# Shaping a minibinder for a PRC-barrel protein

The target is a PRC-barrel domain-containing protein from Sphingomonadales. Its site consists mostly of β-strands, with a hydrophobic patch among largely basic side chains.

Target sequence: MKTIIIALTALGLAAPAFAQAPAVDRNEAIYSADGTKIGKVDRVLTAGDGAVSAVRVIYRGKFITIPATTLSAGEKGVTTSLSNAELKKL

Starting binder, 69 residues: GFSNYYVEIRREGDEYVVIIYAPGKPPFRYRSKSENSRVRAVQLGERRFRIYLIDDDGDVQYLDIEVPQ

Co-folded model of the target and the binder:
Amino acid sequence: MKTIIIALTALGLAAPAFAQAPAVDRNEAIYSADGTKIGKVDRVLTAGDGAVSAVRVIYRGKFITIPATTLSAGEKGVTTSLSNAELKKL
Amino acid sequence: GFSNYYVEIRREGDEYVVIIYAPGKPPFRYRSKSENSRVRAVQLGERRFRIYLIDDDGDVQYLDIEVPQ
């Protein structure tokens, strides 16, 4: 089942927003929620329907796979909601 | 120290290819599409290598690779 996800902010009202991974390309920097640069995208992974399902980045000497559901646009760039502690477990 | 392996770094288009040659094994290859100005490899152990990806602005990432036995 494919769902069109549109984030639309109405003035004065909180609209439901479906989380959708922001546009993300190879070599794009990914940030943690605290604004720390995690690493750059090595590969964009897509689901069978063509949507981005995850990104692979180099983090602390290894590849980690960050789920697209954790990604959003932030002030510095594409940002994961995962903490550094959570990222180290991947 | 660990002299049984040879490491080669090539530029192929807009990618760096790190090739690790081990006696009696197929070469291990890693590819990175990167805006980095330099790629360097250091052997950390008998089968462990660290690949540094160094950007023009001094940003450094690294990848640790273990060559299979």

All structures and binding outcomes here come from computation, not experiment. Each variant is made from the template, the best design so far, which is initially the starting binder. Mutations always refer to the binder.

## 1. Y30Q, K33H, D55P

Problem: What happens with Y30Q and K33H in strand 3, plus D55P in strand 5?

Solution: The set is predicted to be harmful. In the template, Tyr30 rests on target Phe63, Lys33 grazes target Arg26, and Asp55 forms a salt bridge with target Lys40. The variant cannot be placed reliably on the target. Losing the ring, losing the charge or putting proline in a strand could each contribute.

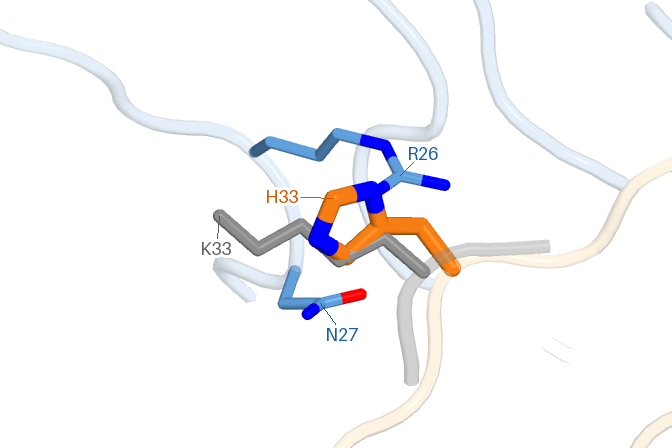
K33H overlaid on the template's pose near target Arg26 and Asn27, with the old side chain gray, the new one orange and target residues blue. These views use one predicted model apiece and draw its polar contacts as dashes; the discussion ignores those that don't recur across predictions.

## 2. Y30I, Q61T, D64H

Problem: How does Y30I fare alongside Q61T and D64H in strand 6?

Solution: These mutations are expected to reduce affinity, and the binding mode becomes uncertain. All three alter contact residues: Tyr30 meets target Phe63, while Gln61 and Asp64 hydrogen-bond to the backbones of target Lys40 and Gly61, respectively. No one mutation can be blamed.

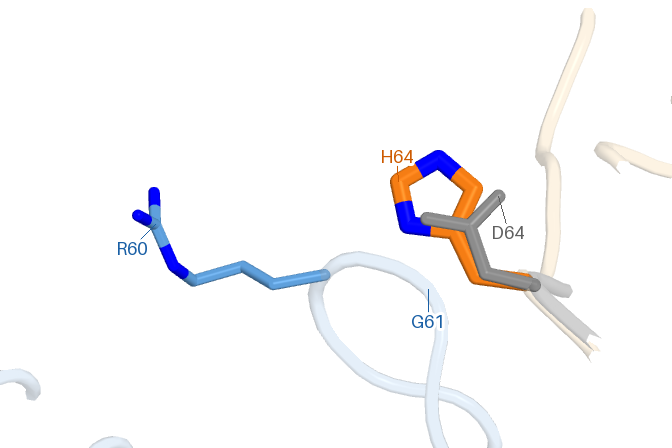
D64H overlaid on the template's pose, beside target Arg60 and Gly61.

## 3. Y62R

Problem: What does Y62R in strand 6 do alone?

Solution: It is predicted to be harmful. Tyr62 lies against target Arg60 and Gly61, whereas the arginine variant finds no dependable placement. It gives up an aromatic surface and may also be repelled by the target's arginine.

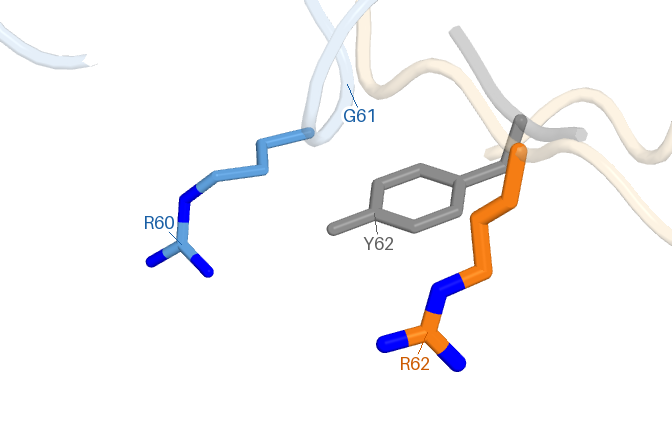
Y62R overlaid on the template's pose, with target Arg60 and Gly61.

## 4. L63E

Problem: How does the neighboring position respond to L63E?

Solution: Lower affinity is expected. Leu63 nestles against target Ile58, Lys62 and Phe63, and no convincing complex emerges with glutamate. Burying a charge on this greasy patch probably costs more than pairing with the lysine could repay.

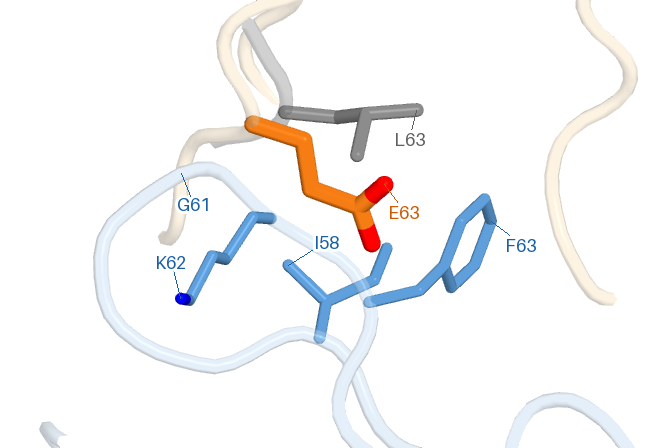
L63E overlaid on the template's pose, among target Ile58, Lys62 and Phe63.

## 5. G45S

Problem: What is the effect of G45S in strand 4?

Solution: It is predicted to be harmless, but brings no gain and is not kept. Neither glycine nor serine touches the target consistently, which likely explains the indifference.

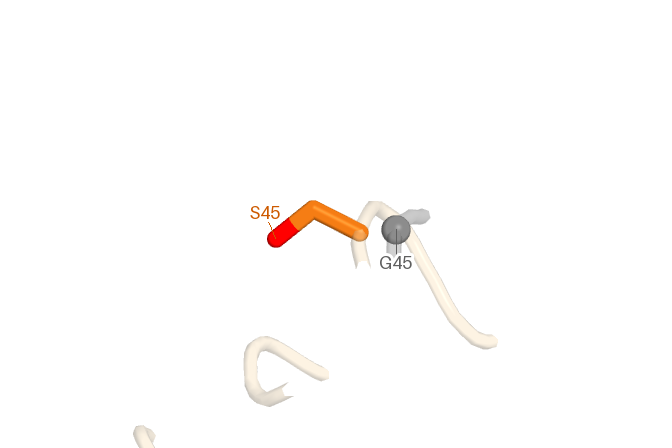
G45S with the old binder overlaid on the new pose, and no target residue close enough to draw.

## 6. L63N

Problem: What follows from the uncharged substitution L63N?

Solution: Asparagine is expected to reduce affinity. Leucine's fit against target Ile58, Lys62 and Phe63 again gives way to an uncertain complex. Since neutral and acidic replacements both fare poorly, lost hydrophobic packing is the likely common cause.

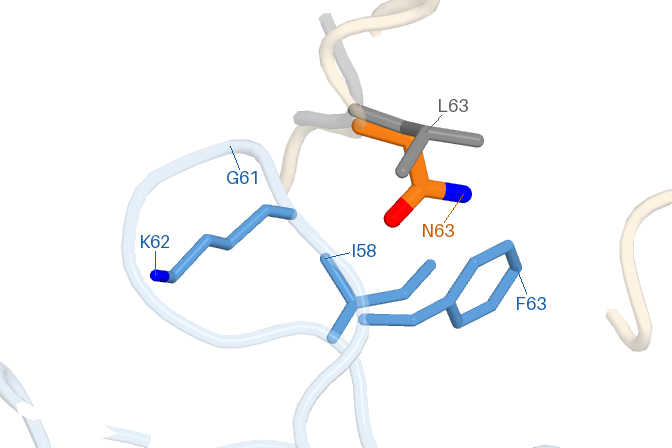
L63N overlaid on the template's pose, facing target Ile58, Lys62 and Phe63.

## 7. Y62S

Problem: How does the smaller side chain of Y62S compare?

Solution: Serine is predicted to be harmful. It offers little to replace the ring lying on target Arg60 and Gly61, and the binder has no clear placement. Repulsion cannot explain both this and Y62R, so the ring itself probably matters.

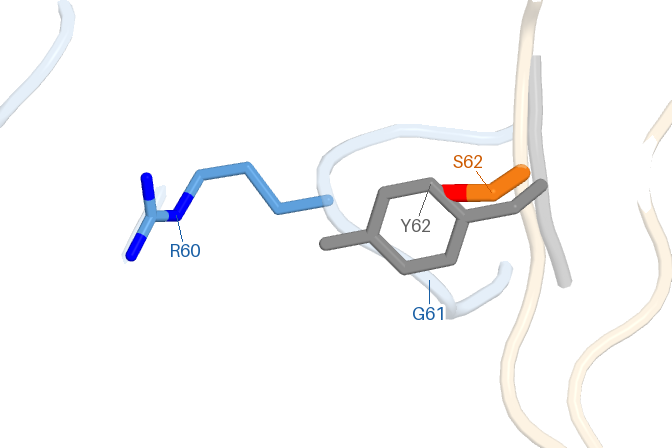
Y62S overlaid on the template's pose, next to target Arg60 and Gly61.

## 8. K33Q, L53P, D64F

Problem: What comes of combining K33Q and D64F with L53P in strand 5?

Solution: Affinity is expected to fall, and no reliable complex is modelled. Lys33 and Leu53 only brush target Arg26 and Ile58, respectively, while Asp64 bonds backbone to backbone with target Gly61. Proline lacks an amide hydrogen and may disturb the binder's sheet, though its effect is not isolated.

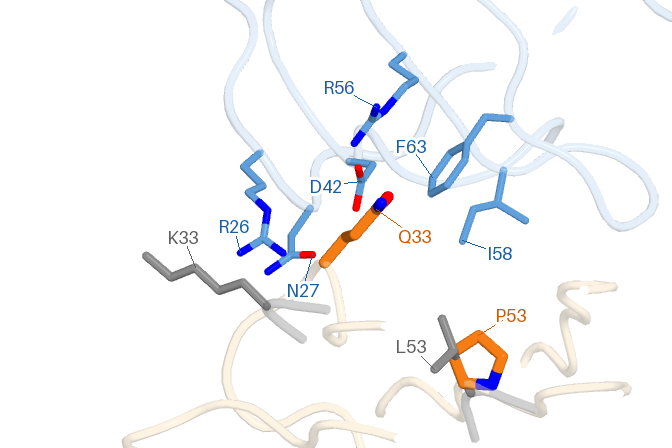
K33Q and L53P overlaid on the template's pose, with target residues including Arg26, Asp42, Ile58 and Phe63.

## 9. S32M, L63K, D64T

Problem: How do L63K and D64T fare with S32M in strand 3?

Solution: Together they are predicted to be harmful, leaving the binding geometry unresolved. Ser32 has no stable contact to lose, but Leu63 covers the hydrophobic patch and Asp64 pairs with target Gly61. A penalty for lysine would fit the other polar replacements at 63, although its companions may contribute.

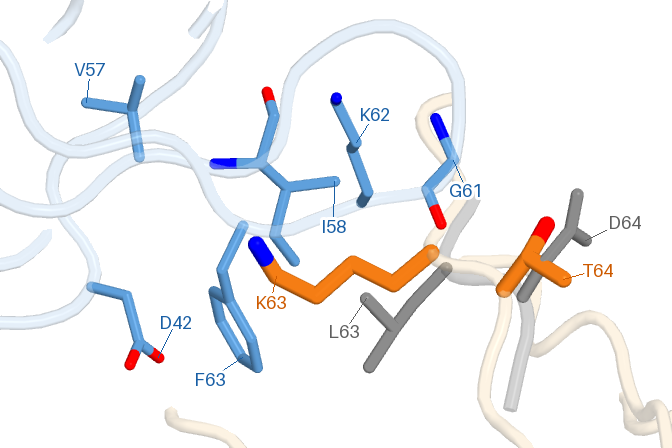
L63K and D64T overlaid on the template's pose, near target Ile58, Gly61, Lys62 and Phe63.

## 10. K33L

Problem: What does K33L do by itself?

Solution: It is predicted to be helpful, and this variant becomes the template. Where lysine merely grazes target Arg26, leucine sits against target Arg26, Asp42 and Arg43. It plausibly removes repulsion while covering the hydrocarbon parts of those side chains. The gain comes despite Gln61 losing its hydrogen bond to the backbone of target Lys40.

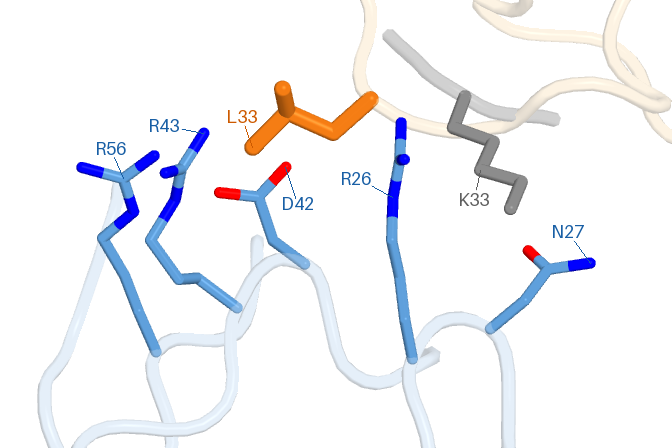
K33L with target Arg26, Asn27, Asp42, Arg43 and Arg56.

## 11. V7I, V17E, E35A

Problem: What happens with V7I in strand 1, V17E in strand 2 and E35A in a loop?

Solution: Expected affinity is about the same, so the template stays. Positions 7 and 17 make no lasting target contact before or after. Alanine drops the faint touch of Glu35 on target Arg26, while Leu53 settles onto target Ile58, with little apparent net effect.

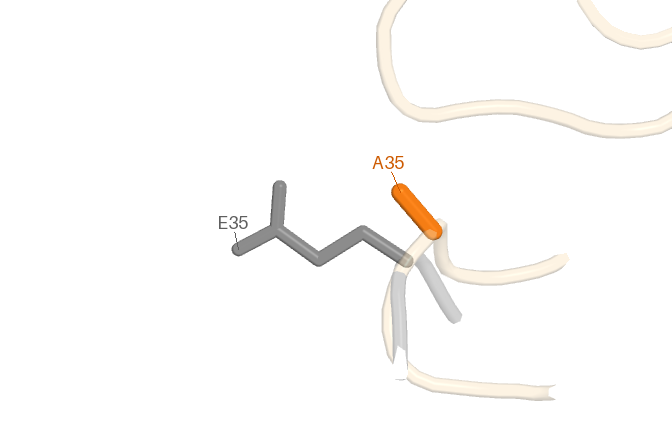
E35A, with no target residue near enough to draw.

## 12. F28E, S32I, Q61E

Problem: How do F28E and S32I in strand 3 combine with Q61E?

Solution: The trio is predicted to be harmless, and is not carried forward. Position 28 stays off the interface, and Ile32 only skims target Asp42. Residue 61 moves from target Ile58 to target Lys40, hydrogen-bonding to its backbone. Leu33 gains a backbone hydrogen bond to target Asp42, and Leu53 replaces Leu63 against target Ile58. These exchanges may cancel out.

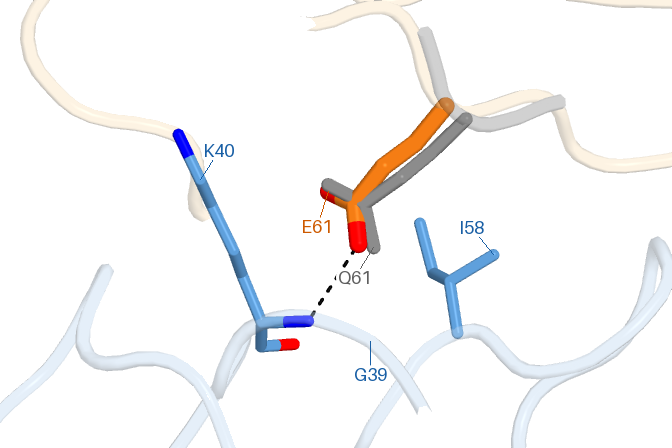
Q61E with target Gly39, Lys40 and Ile58.

## 13. E15R, L63M, D64G

Problem: What results from E15R in strand 2, together with L63M and D64G?

Solution: The combination is expected to reduce affinity. Glu15 lightly touches target Arg43, whereas Arg15 puts a like charge near target Arg26. Met63 still reaches target Ile58 and Phe63 but not Lys62, and Gly64 keeps the backbone bond to target Gly61. Repulsion, poorer packing or a floppier strand may outweigh new hydrogen bonds from binder residues 30–32 to target Asp42 and Arg26.

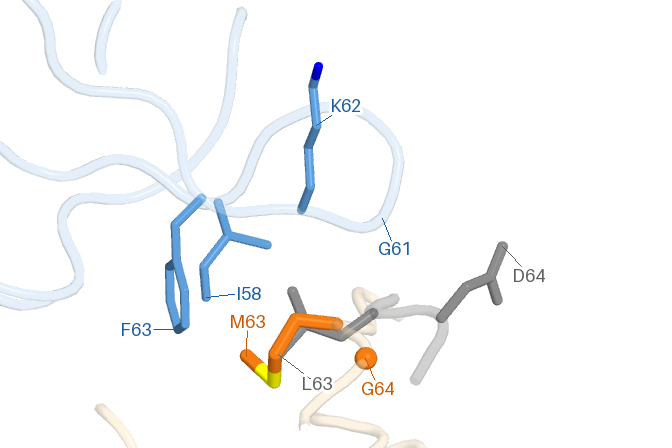
L63M and D64G with target Ile58, Gly61, Lys62 and Phe63.

## 14. S32R, L33M, L53I

Problem: What is the joint effect of S32R, L33M and L53I?

Solution: They are expected to enhance affinity greatly, and all three enter the template. Unlike the uninvolved serine, Arg32 hydrogen-bonds to target Asn27 and forms a salt bridge with target Asp42, which also gains a hydrogen bond from binder Tyr30. Met33 retains only target Arg26 of leucine's three partners, and Ile53, like Leu53, just brushes target Ile58. The new polar contacts may explain the gain, but credit cannot go to one mutation.

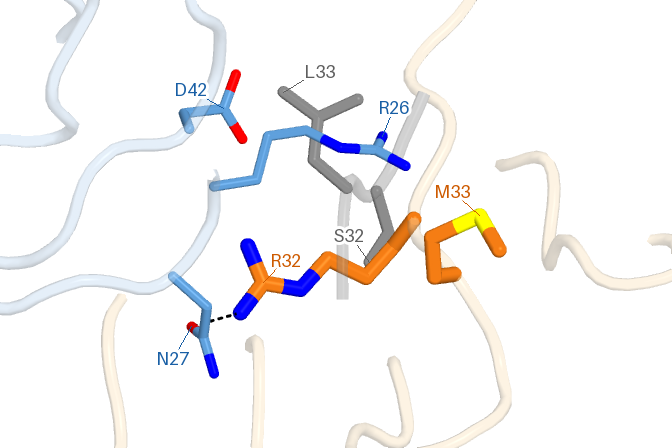
L33M and S32R near target Arg26, Asn27 and Asp42, with the old binder overlaid on the new pose.

## 15. R32I

Problem: How does this template respond to R32I?

Solution: Isoleucine is predicted to be helpful and is kept. The binder shifts, and residue 32 trades its polar contacts for packing against target Ile58 and Phe63. Binder Asp14 gains a salt bridge to target Arg26, the Arg31 backbone bonds to target Arg56, and Met33 reaches target Asn27. Tyr30 leaves target Asp42 and Phe63, and Asp55 loses its bridge to target Lys40.

Hydrophobic burial in the new arrangement probably repays these losses. Context seems to matter, since Ile32 misses the patch in variant 12.

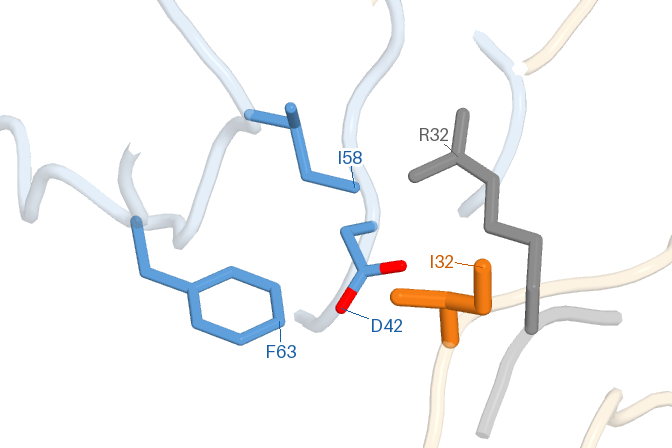
R32I near target Asp42, Ile58 and Phe63, with the old binder overlaid on the new pose.

## 16. Q61E

Problem: What does Q61E do as a single mutation?

Solution: It is predicted to be very harmful. Gln61 lies against target Gly39, while Glu61 hydrogen-bonds to the backbone of target Lys40. Binder Asp55 and Asp59 also gain contacts with that lysine, and Met33 swaps target Asn27 for Arg43. However, Ile32 comes away from target Ile58 and Phe63, probably the larger cost. Variant 12 tolerates Q61E, but its template has no such packing at 32 to lose.

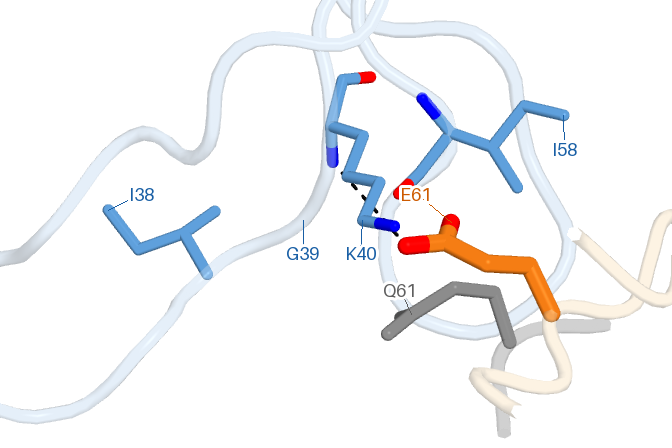
Q61E with target Ile38, Gly39, Lys40 and Ile58.

## 17. M33H, I53W, D56W

Problem: What happens when M33H and I53W accompany the loop mutation D56W?

Solution: A large drop in affinity is expected. His33 hydrogen-bonds to target Arg26 and Asp42 but lacks methionine's packing against target Asn27. Trp56 forfeits aspartate's hydrogen bond to target Asn27 and salt bridge to target Lys40, though binder Glu35 picks up that lysine. Trp53 rests on target Ile58 while Ile32 leaves the patch, perhaps crowded out. The individual effects cannot be separated.

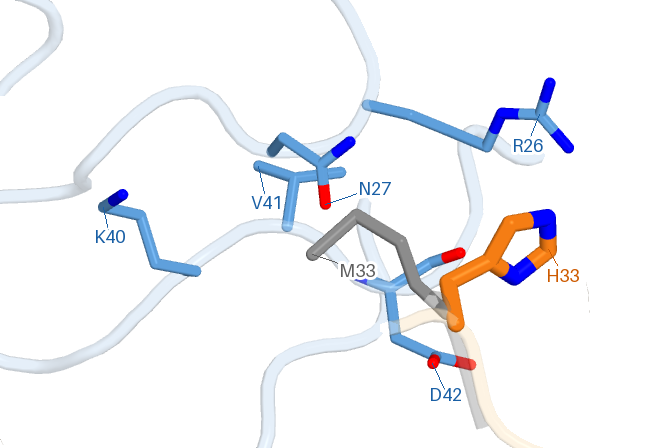
M33H with target Arg26, Asn27, Lys40, Val41 and Asp42.

## What the target wants from a binder

Variant 15 is the best overall. It differs from the start by S32I, K33M and L53I, has a confidently modelled interface, and is predicted to bind far better.

Final sequence: GFSNYYVEIRREGDEYVVIIYAPGKPPFRYRIMSENSRVRAVQLGERRFRIYIIDDDGDVQYLDIEVPQ

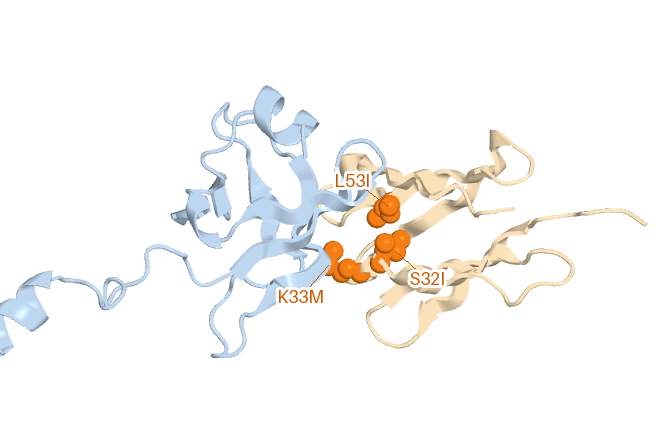
The final complex, with the target pale blue, the binder pale orange and side chains that differ from the start as orange spheres.

The predictions favor hydrophobic side chains at binder positions 32 and 63, which together cover target Ile58 and Phe63. A nonpolar leucine or methionine at 33 suits the surface around target Arg26 and Asp42. In strand 6, they favor Gln61 and the ring of Tyr62, with the backbones of residues 62 and 64 bonding to target Gly61.

Acidic residues complement the basic rim in the final model. Binder Asp14 and Glu15 pair with target Arg26 and Arg43, while binder Asp55, Asp56, Asp57 and Asp59 gather around target Lys37 and Lys40. None of these acids is tested alone.

The predictions disfavor polar residues at 63, loss of the ring at 62, and glutamate at 61 in the final arrangement. Strand prolines, arginine at 15 and tryptophans at 53 and 56 are suspect, though seen only in combinations. Extra polar contacts appear to be a poor trade when Ile32 loses its place on the hydrophobic patch.